A nanobody series against 2-phosphoglycerate kinase

The target is 2-phosphoglycerate kinase from Hyphomicrobiales: MAAKIVLIGGTSHAGKSTLAADIAMRLGWRCLSTDSLARHPGRPWQTAPHVVPPHVVEHYRDLELNALMQSVLRHYDSMWDVHILPLIERETELVMEGSALLPDTVAPLLCDHVRAVWLVASDAVIEHRMKAESDYALRDDDGRLLIDKFLSRALAFNRFIADEVARLKLVKIDIDLDGDGDDLSLRVLEWLRISD

The starting binder is a nanobody, numbered sequentially along its chain: QVQLVESGGGMVQPGGSLRLSCAASGFTVSKYIMSWVRRAPGKGPEWVSTILASDGRTSYADSVKGRFTISRDNAKNTLYLQMNSLKPEDTALYYCTALKVKLEDGTLTESRYWGQGTQVTVSS

A model of the two together, with the target as the first chain:
């Protein structure tokens, strides 16, 4: 297998972290999330014992969908040269996952040693997982408003990724609720082998 | 066209052994992820064992580790399951499956093929 770096892109709640961890474990490689390198305003729902920081509340409350999208895209662009590209250039035996791995910035790096796949989830998968994680049904109206704004951005970002992957003729895996997706890591590992 | 034909099932006493075979045609077993899955009476399918196409790594369900061994013979295009120290709870219809990974217009998909199964019955 010629691959030395495996990149897994896609929107929040598409399953990137689980897939990346499974692949890294099977290969005996390091696993890294781009979230650990720098963070855009985080999730607008409380995870005990922490409350939602005011700047995160303001971000999702005050911005409309287009501005939310532009903010996250600018953040990912700012991460590329400083954090992501240097790791890709100097590391070996690495699985990296994250929404910051944008198709158009990753595509020029792809070769026998640097391979990438994007998880494109259905709207239903993203909504289901996000509402479960945030305990949506238990939130008050204000809390639900913030979660709805985050969800709207995630759905728009997912479509953006799907469109860019198609336009650039890159590789994706479709994720849906009724899929059999037994072991996505086996699918990716086999793909890495047959592409050699 | 892909075909998987299991054989080697039968009745055996507890503590006994059986070797199941899965003869494949229409494809090369070493190019597919091959698995054994079993279905006990009144139960849903239970994954038993897998052998990877690329490097031949094997994995097993906890319930069978140390007792069962998956293998393949590429010359005969056949998958095997050696089952030792059989227990009554191993009684089931055993299926061979093959997983083909495809890249179709940029989408990484999979297709799974199933045999018709071979019955294993463990009783005194």

The site combines a target helix carrying L186, R187, E190, W191 and R193, a strand from V171 to D174, and R26 on another helix. The binder's CDR3 pairs with the strand through backbone hydrogen bonds and reaches across to the first helix. CDR1 rests on that same helix, while CDR2 lies by target R193 and R26. All structures and effects on binding here are computed estimates, not measurements.

We begin with L108V in CDR3. The leucine lies against target I173, R187, V188 and W191, and its backbone hydrogen bonds to K172 and R187. With L108V, the binder likely ranks far below the start. It has no reliable placement on the target, perhaps because valine is too short to fill the space between strand and helix.

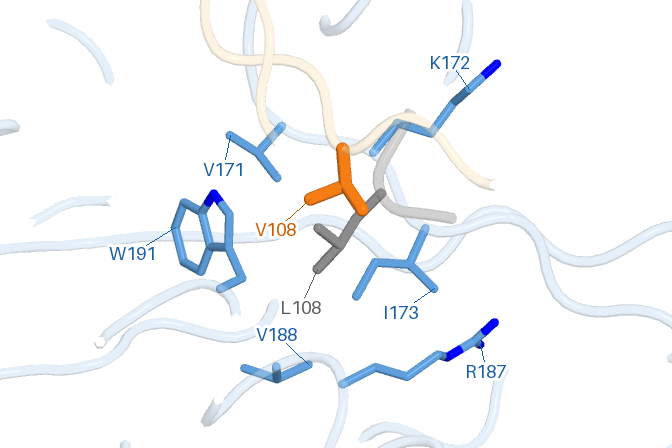
L108V is shown with the old side chain gray, the new one orange, and target residues including I173, R187, V188 and W191 blue. In every panel, a dashed line is a polar contact in that particular model; the text follows the consensus of the predictions, so the two can differ.

G106Y replaces a CDR3 glycine whose backbone pairs with that of target K172. Predicted affinity stays about the same, and the starting design is retained. The tyrosine keeps the hydrogen bond and adds packing against target A166 and K172, so there seems to be room for a ring but little reward.

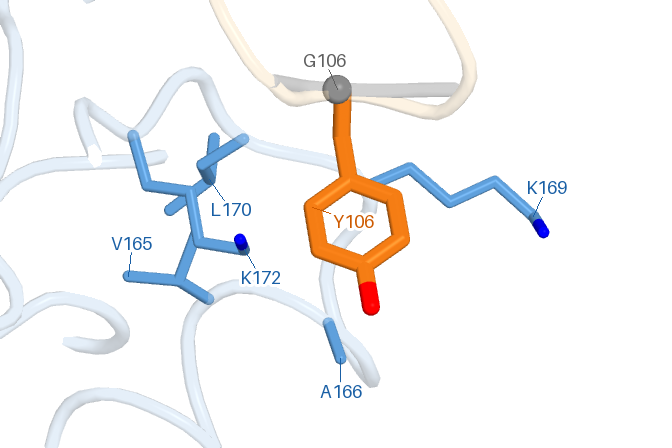
G106Y is shown with target A166, K169 and K172.

V101K changes a CDR3 valine that rests on target R187 and E190. For this variant, binding probably deteriorates sharply, and no dependable complex emerges. Lysine might have paired with E190, but it also brings a long, charged chain close to R187, where valine presumably fits against the nonpolar stems of both residues.

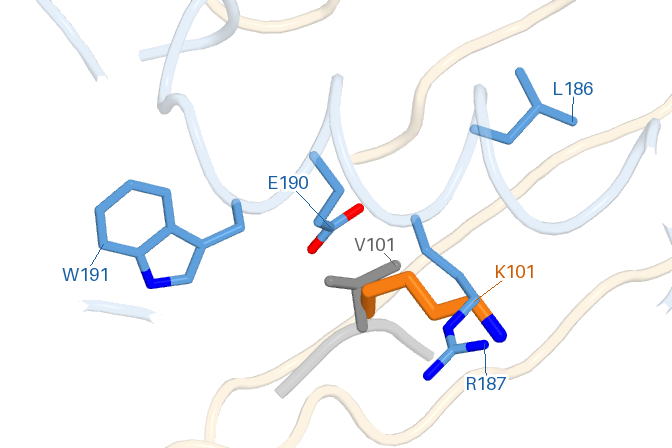
V101K is shown with target L186, R187, E190 and W191.

I33V trims a CDR1 isoleucine that touches target L186 and E190. With I33V, the binder likely ranks above the start, and this becomes the best design so far. Valine keeps only the E190 contact. Elsewhere, binder W47 now meets target R26, while binder R57 loses its hydrogen bond to the R26 backbone. The smaller residue may let the binder settle differently, though the contacts alone do not explain the gain.

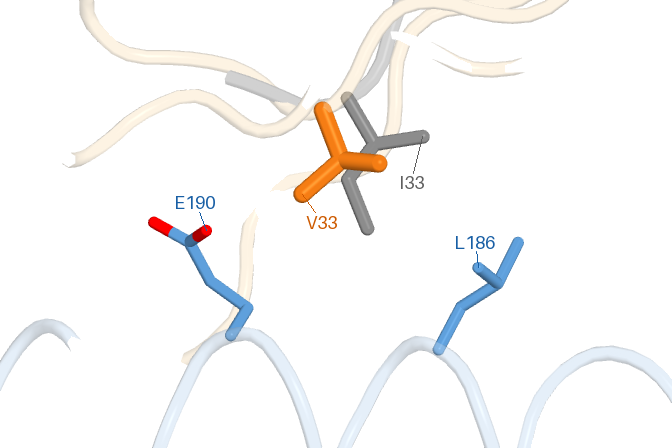
I33V is shown with target L186 and E190.

With I33V carried forward, V33H replaces that same valine beside target E190. Expected affinity falls steeply, and the binder's position becomes uncertain. A broad, polar ring may fit poorly in a spot that accepts isoleucine and prefers valine.

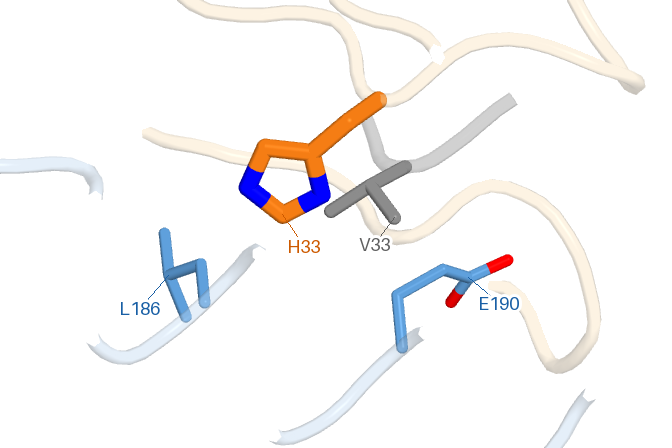
V33H is shown with target L186 and E190.

R112A removes a CDR3 arginine that only grazes target D183. Binding probably persists essentially unchanged, and the replacement is not kept. Alanine makes no consistent contact with the target, which suggests that the arginine contributes little despite the opposite charge nearby.

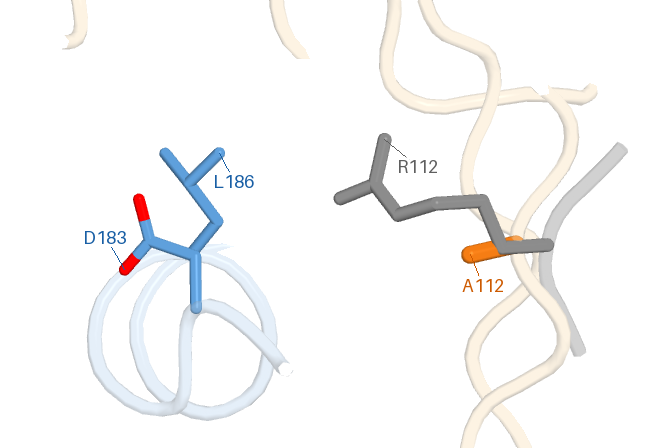
R112A is shown with target D183 and L186.

L108W puts tryptophan where the CDR3 leucine sits among target I173, R187, V188 and W191. The binder likely ranks far below the best design so far. No convincing bound arrangement is found, and I suspect the indole is too large for this recess, however hydrophobic it is.

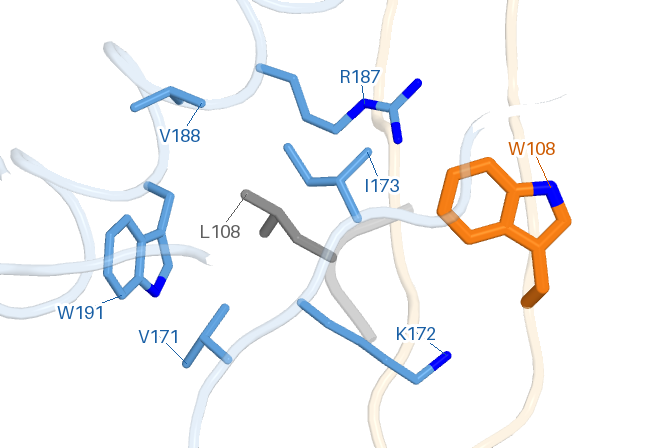
L108W is laid onto the earlier design's pose, with target I173, R187, V188 and W191.

V101G strips away the CDR3 side chain that leans on target R187 and E190. This greatly lowers predicted affinity and leaves the docking unresolved. Glycine offers nothing to pack against the helix and may also loosen the loop.

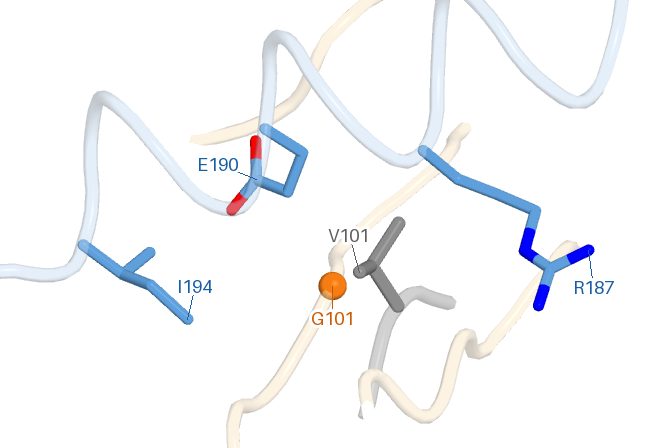
V101G is shown with target R187, E190 and I194.

L108I moves the branch point of the side chain facing target I173, R187, V188 and W191. Binding probably deteriorates, though less than with valine or tryptophan, and leucine stays. Isoleucine retains the backbone pairing with target K172 and most of the packing, but trades V188 for V171 and loses the backbone hydrogen bond to R187. Since the two residues are isomers, shape appears to matter as well as volume.

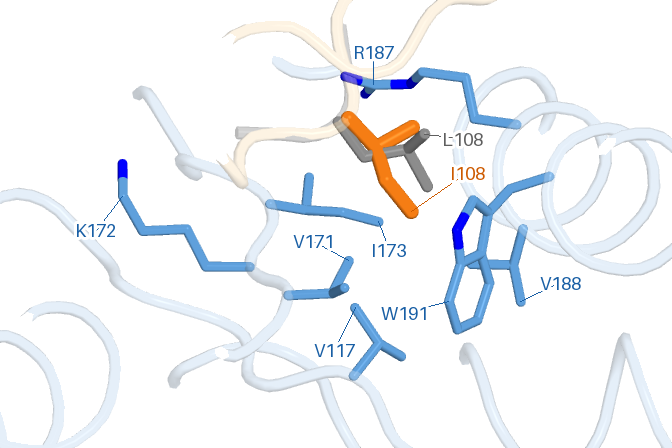
L108I is shown with target V171, K172, I173, R187, V188 and W191.

D55W replaces a CDR2 aspartate that lies against target R193 and forms a salt bridge with it. With D55W, the binder likely falls far behind the best design so far. There is no trustworthy interface to inspect, so the cause could be the lost charge pair, the added bulk, or both.

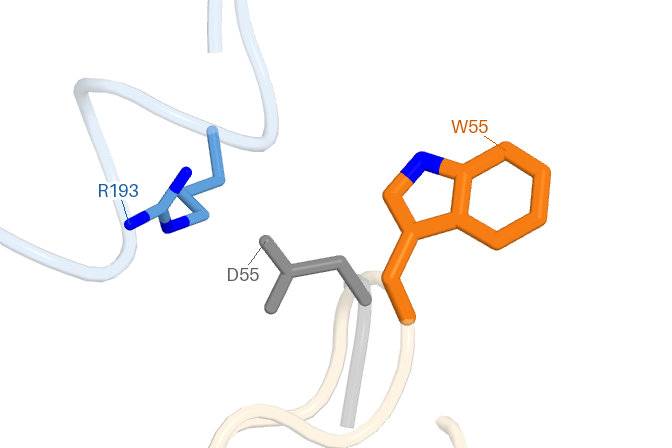
D55W is laid onto the earlier design's pose, with target R193.

E110Y changes the CDR3 glutamate that touches target R187 and makes a salt bridge to it. The replacement lowers computed affinity and is set aside. Tyrosine still lies against the arginine but cannot pair with its charge, and packing alone apparently does not make up the difference.

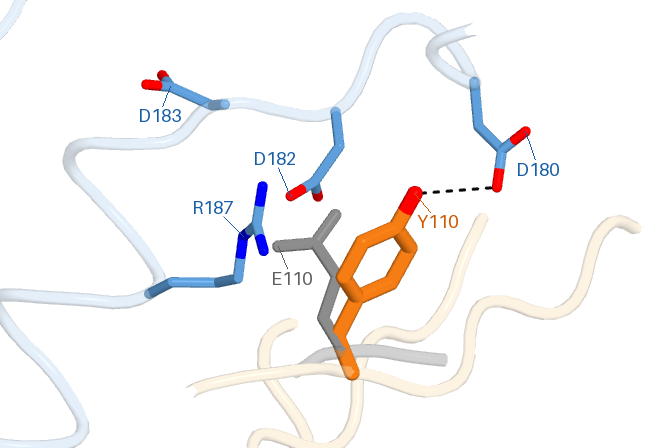
E110Y is shown with target D180, D182, D183 and R187.

S54T adds a methyl to a CDR2 serine that contacts target R193 and makes a backbone hydrogen bond to E190. Binding probably remains much as it was, so serine stays. Threonine preserves these contacts and adds a hydrogen bond to E190, which may gain little because it replaces bonds to water.

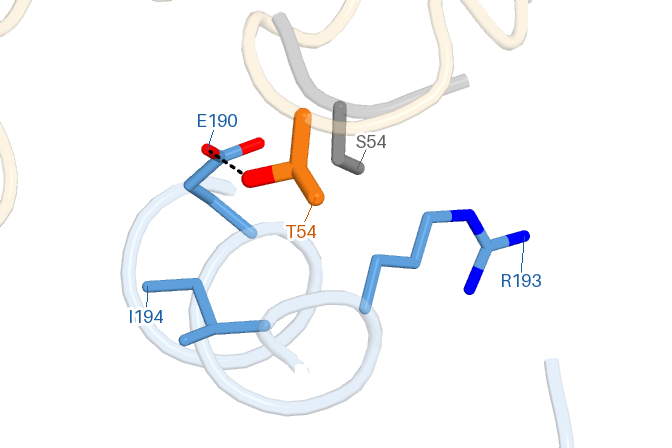
S54T is shown with target E190, R193 and I194.

L108V now comes on the I33V background, shortening the leucine that meets target I173, R187, V188 and W191. The binder likely ranks far below the best design so far. Once more it cannot be placed with confidence, so the CDR1 change does not seem to relax the need for leucine's reach.

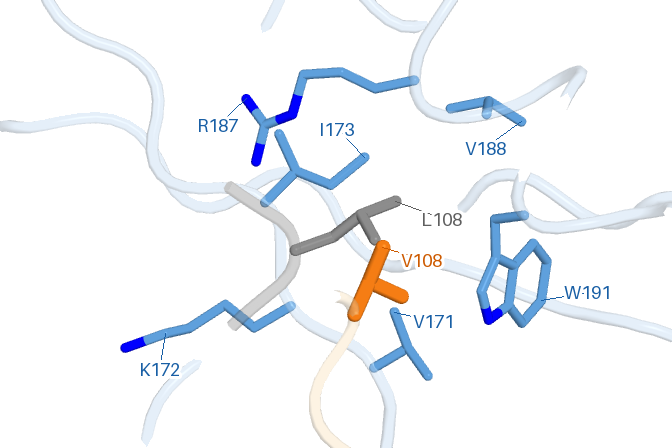
L108V is shown with target I173, R187, V188 and W191.

L108Y offers a phenol ring to the same target cluster of I173, R187, V188 and W191. Modelled affinity drops heavily, with no well-defined complex. Together with the tryptophan design, this suggests a recess poorly shaped for large, flat side chains.

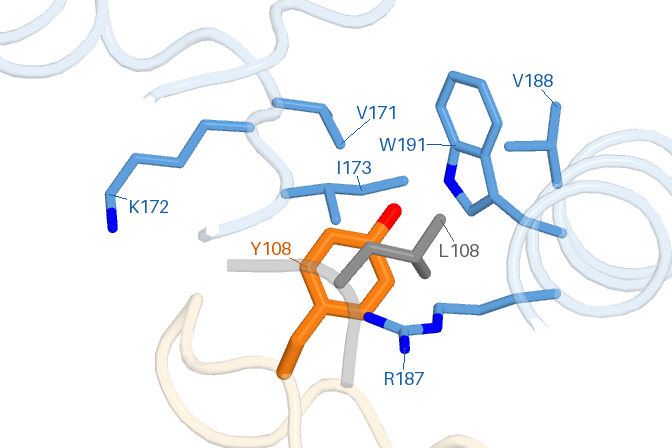
L108Y is laid onto the earlier design's pose, with target I173, R187, V188 and W191.

V101Y enlarges the CDR3 residue lying on target R187 and E190. Binding probably becomes much weaker, and the binder finds no clear seat. The loop may run too close to the helix here to accommodate a ring comfortably.

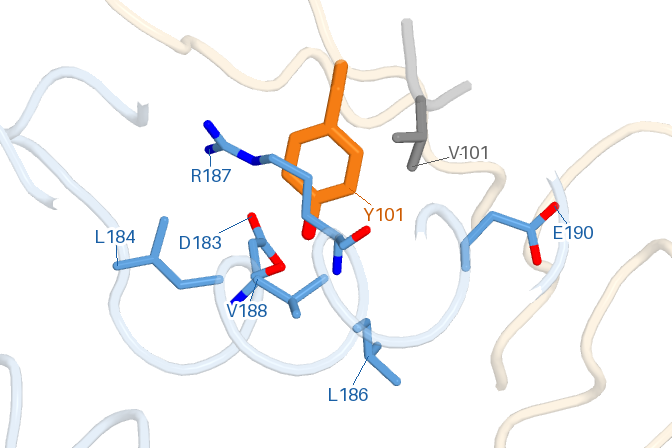
V101Y is laid onto the earlier design's pose, with target L186, R187 and E190.

R57W replaces a CDR2 arginine that now sits near the like charge of target R193. With R57W, the binder likely ranks far above the best design so far and takes its place. Tryptophan lies against target R26 and R193. Binder L52 also gains packing with target L189 and E190, as does binder E110 with target D182. Aromatic faces suit arginine side chains, so the replacement plausibly both relieves repulsion and adds useful surface, although this design cannot separate those effects.

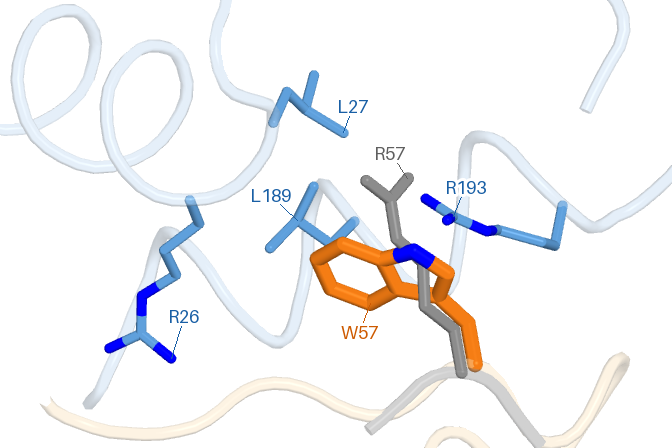
R57W is shown with target R26, L27, L189 and R193.

On the I33V/R57W background, V101Y again replaces the valine against target R187 and E190. It cuts predicted affinity severely, and valine stays. This time the complex is interpretable: tyrosine touches E190 but loses R187, consistent with a ring that cannot sit where the compact valine does.

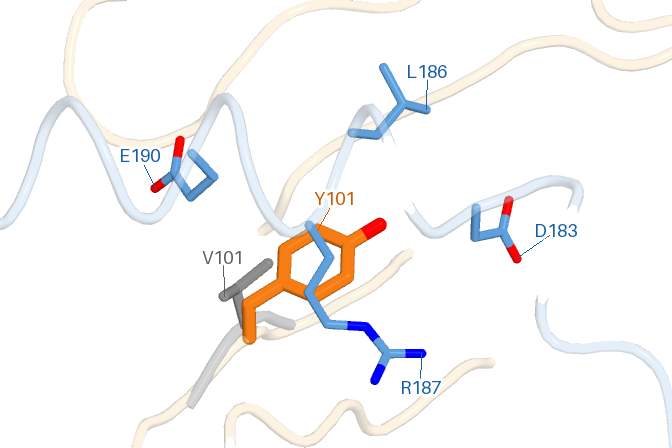
V101Y is shown with target D183, L186, R187 and E190.

T107V exchanges hydroxyl for methyl in a CDR3 threonine that hydrogen bonds to target K172. Binding probably holds about level, and the replacement is not carried forward. Valine rests against K172 instead, so the hydrogen bond seems either dispensable or balanced by the packing.

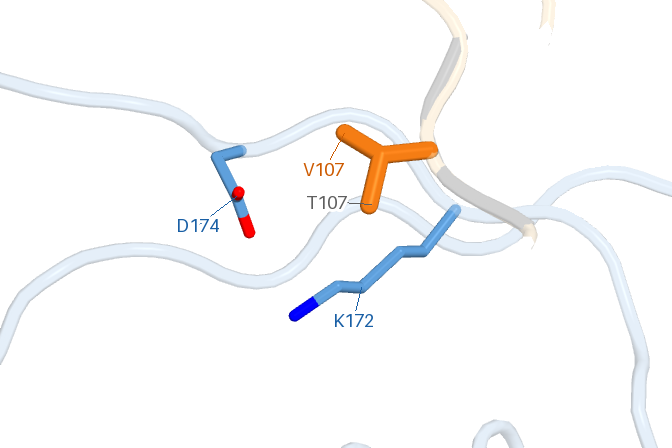
T107V is shown with target K172 and D174.

The best design overall is I33V/R57W, predicted to bind far better than the start: QVQLVESGGGMVQPGGSLRLSCAASGFTVSKYVMSWVRRAPGKGPEWVSTILASDGWTSYADSVKGRFTISRDNAKNTLYLQMNSLKPEDTALYYCTALKVKLEDGTLTESRYWGQGTQVTVSS

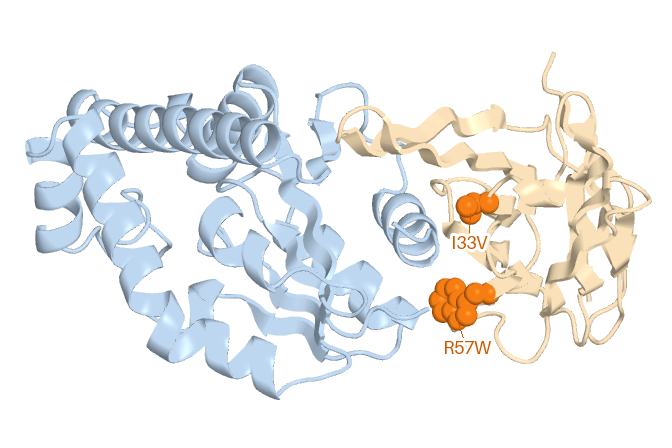
The final complex is shown with the target pale blue, the binder pale orange, and the side chains changed by I33V/R57W as orange spheres.

For this target, the predictions favor a CDR3 that pairs its backbone with target K172 through binder positions 106 and 108 and presents closely fitted aliphatic side chains. Binder position 108 does best with leucine against target I173, R187 and W191. Isoleucine is worse there, and valine, tyrosine and tryptophan are far worse. Binder position 101 wants valine against target R187 and E190, with glycine, lysine and tyrosine all to be avoided. In CDR1, position 33 prefers valine to isoleucine and tolerates histidine poorly.

Around these positions, the predictions favor matching the target's arginines with acids or a well-placed aromatic face. That means binder D55 paired with target R193, binder E110 paired with target R187, and tryptophan at binder position 57 against target R26 and R193. They argue against keeping arginine at 57 or trading either salt bridge for a ring. The side chains at binder positions 54, 106, 107 and 112 look more forgiving, at least for the one replacement tried at each.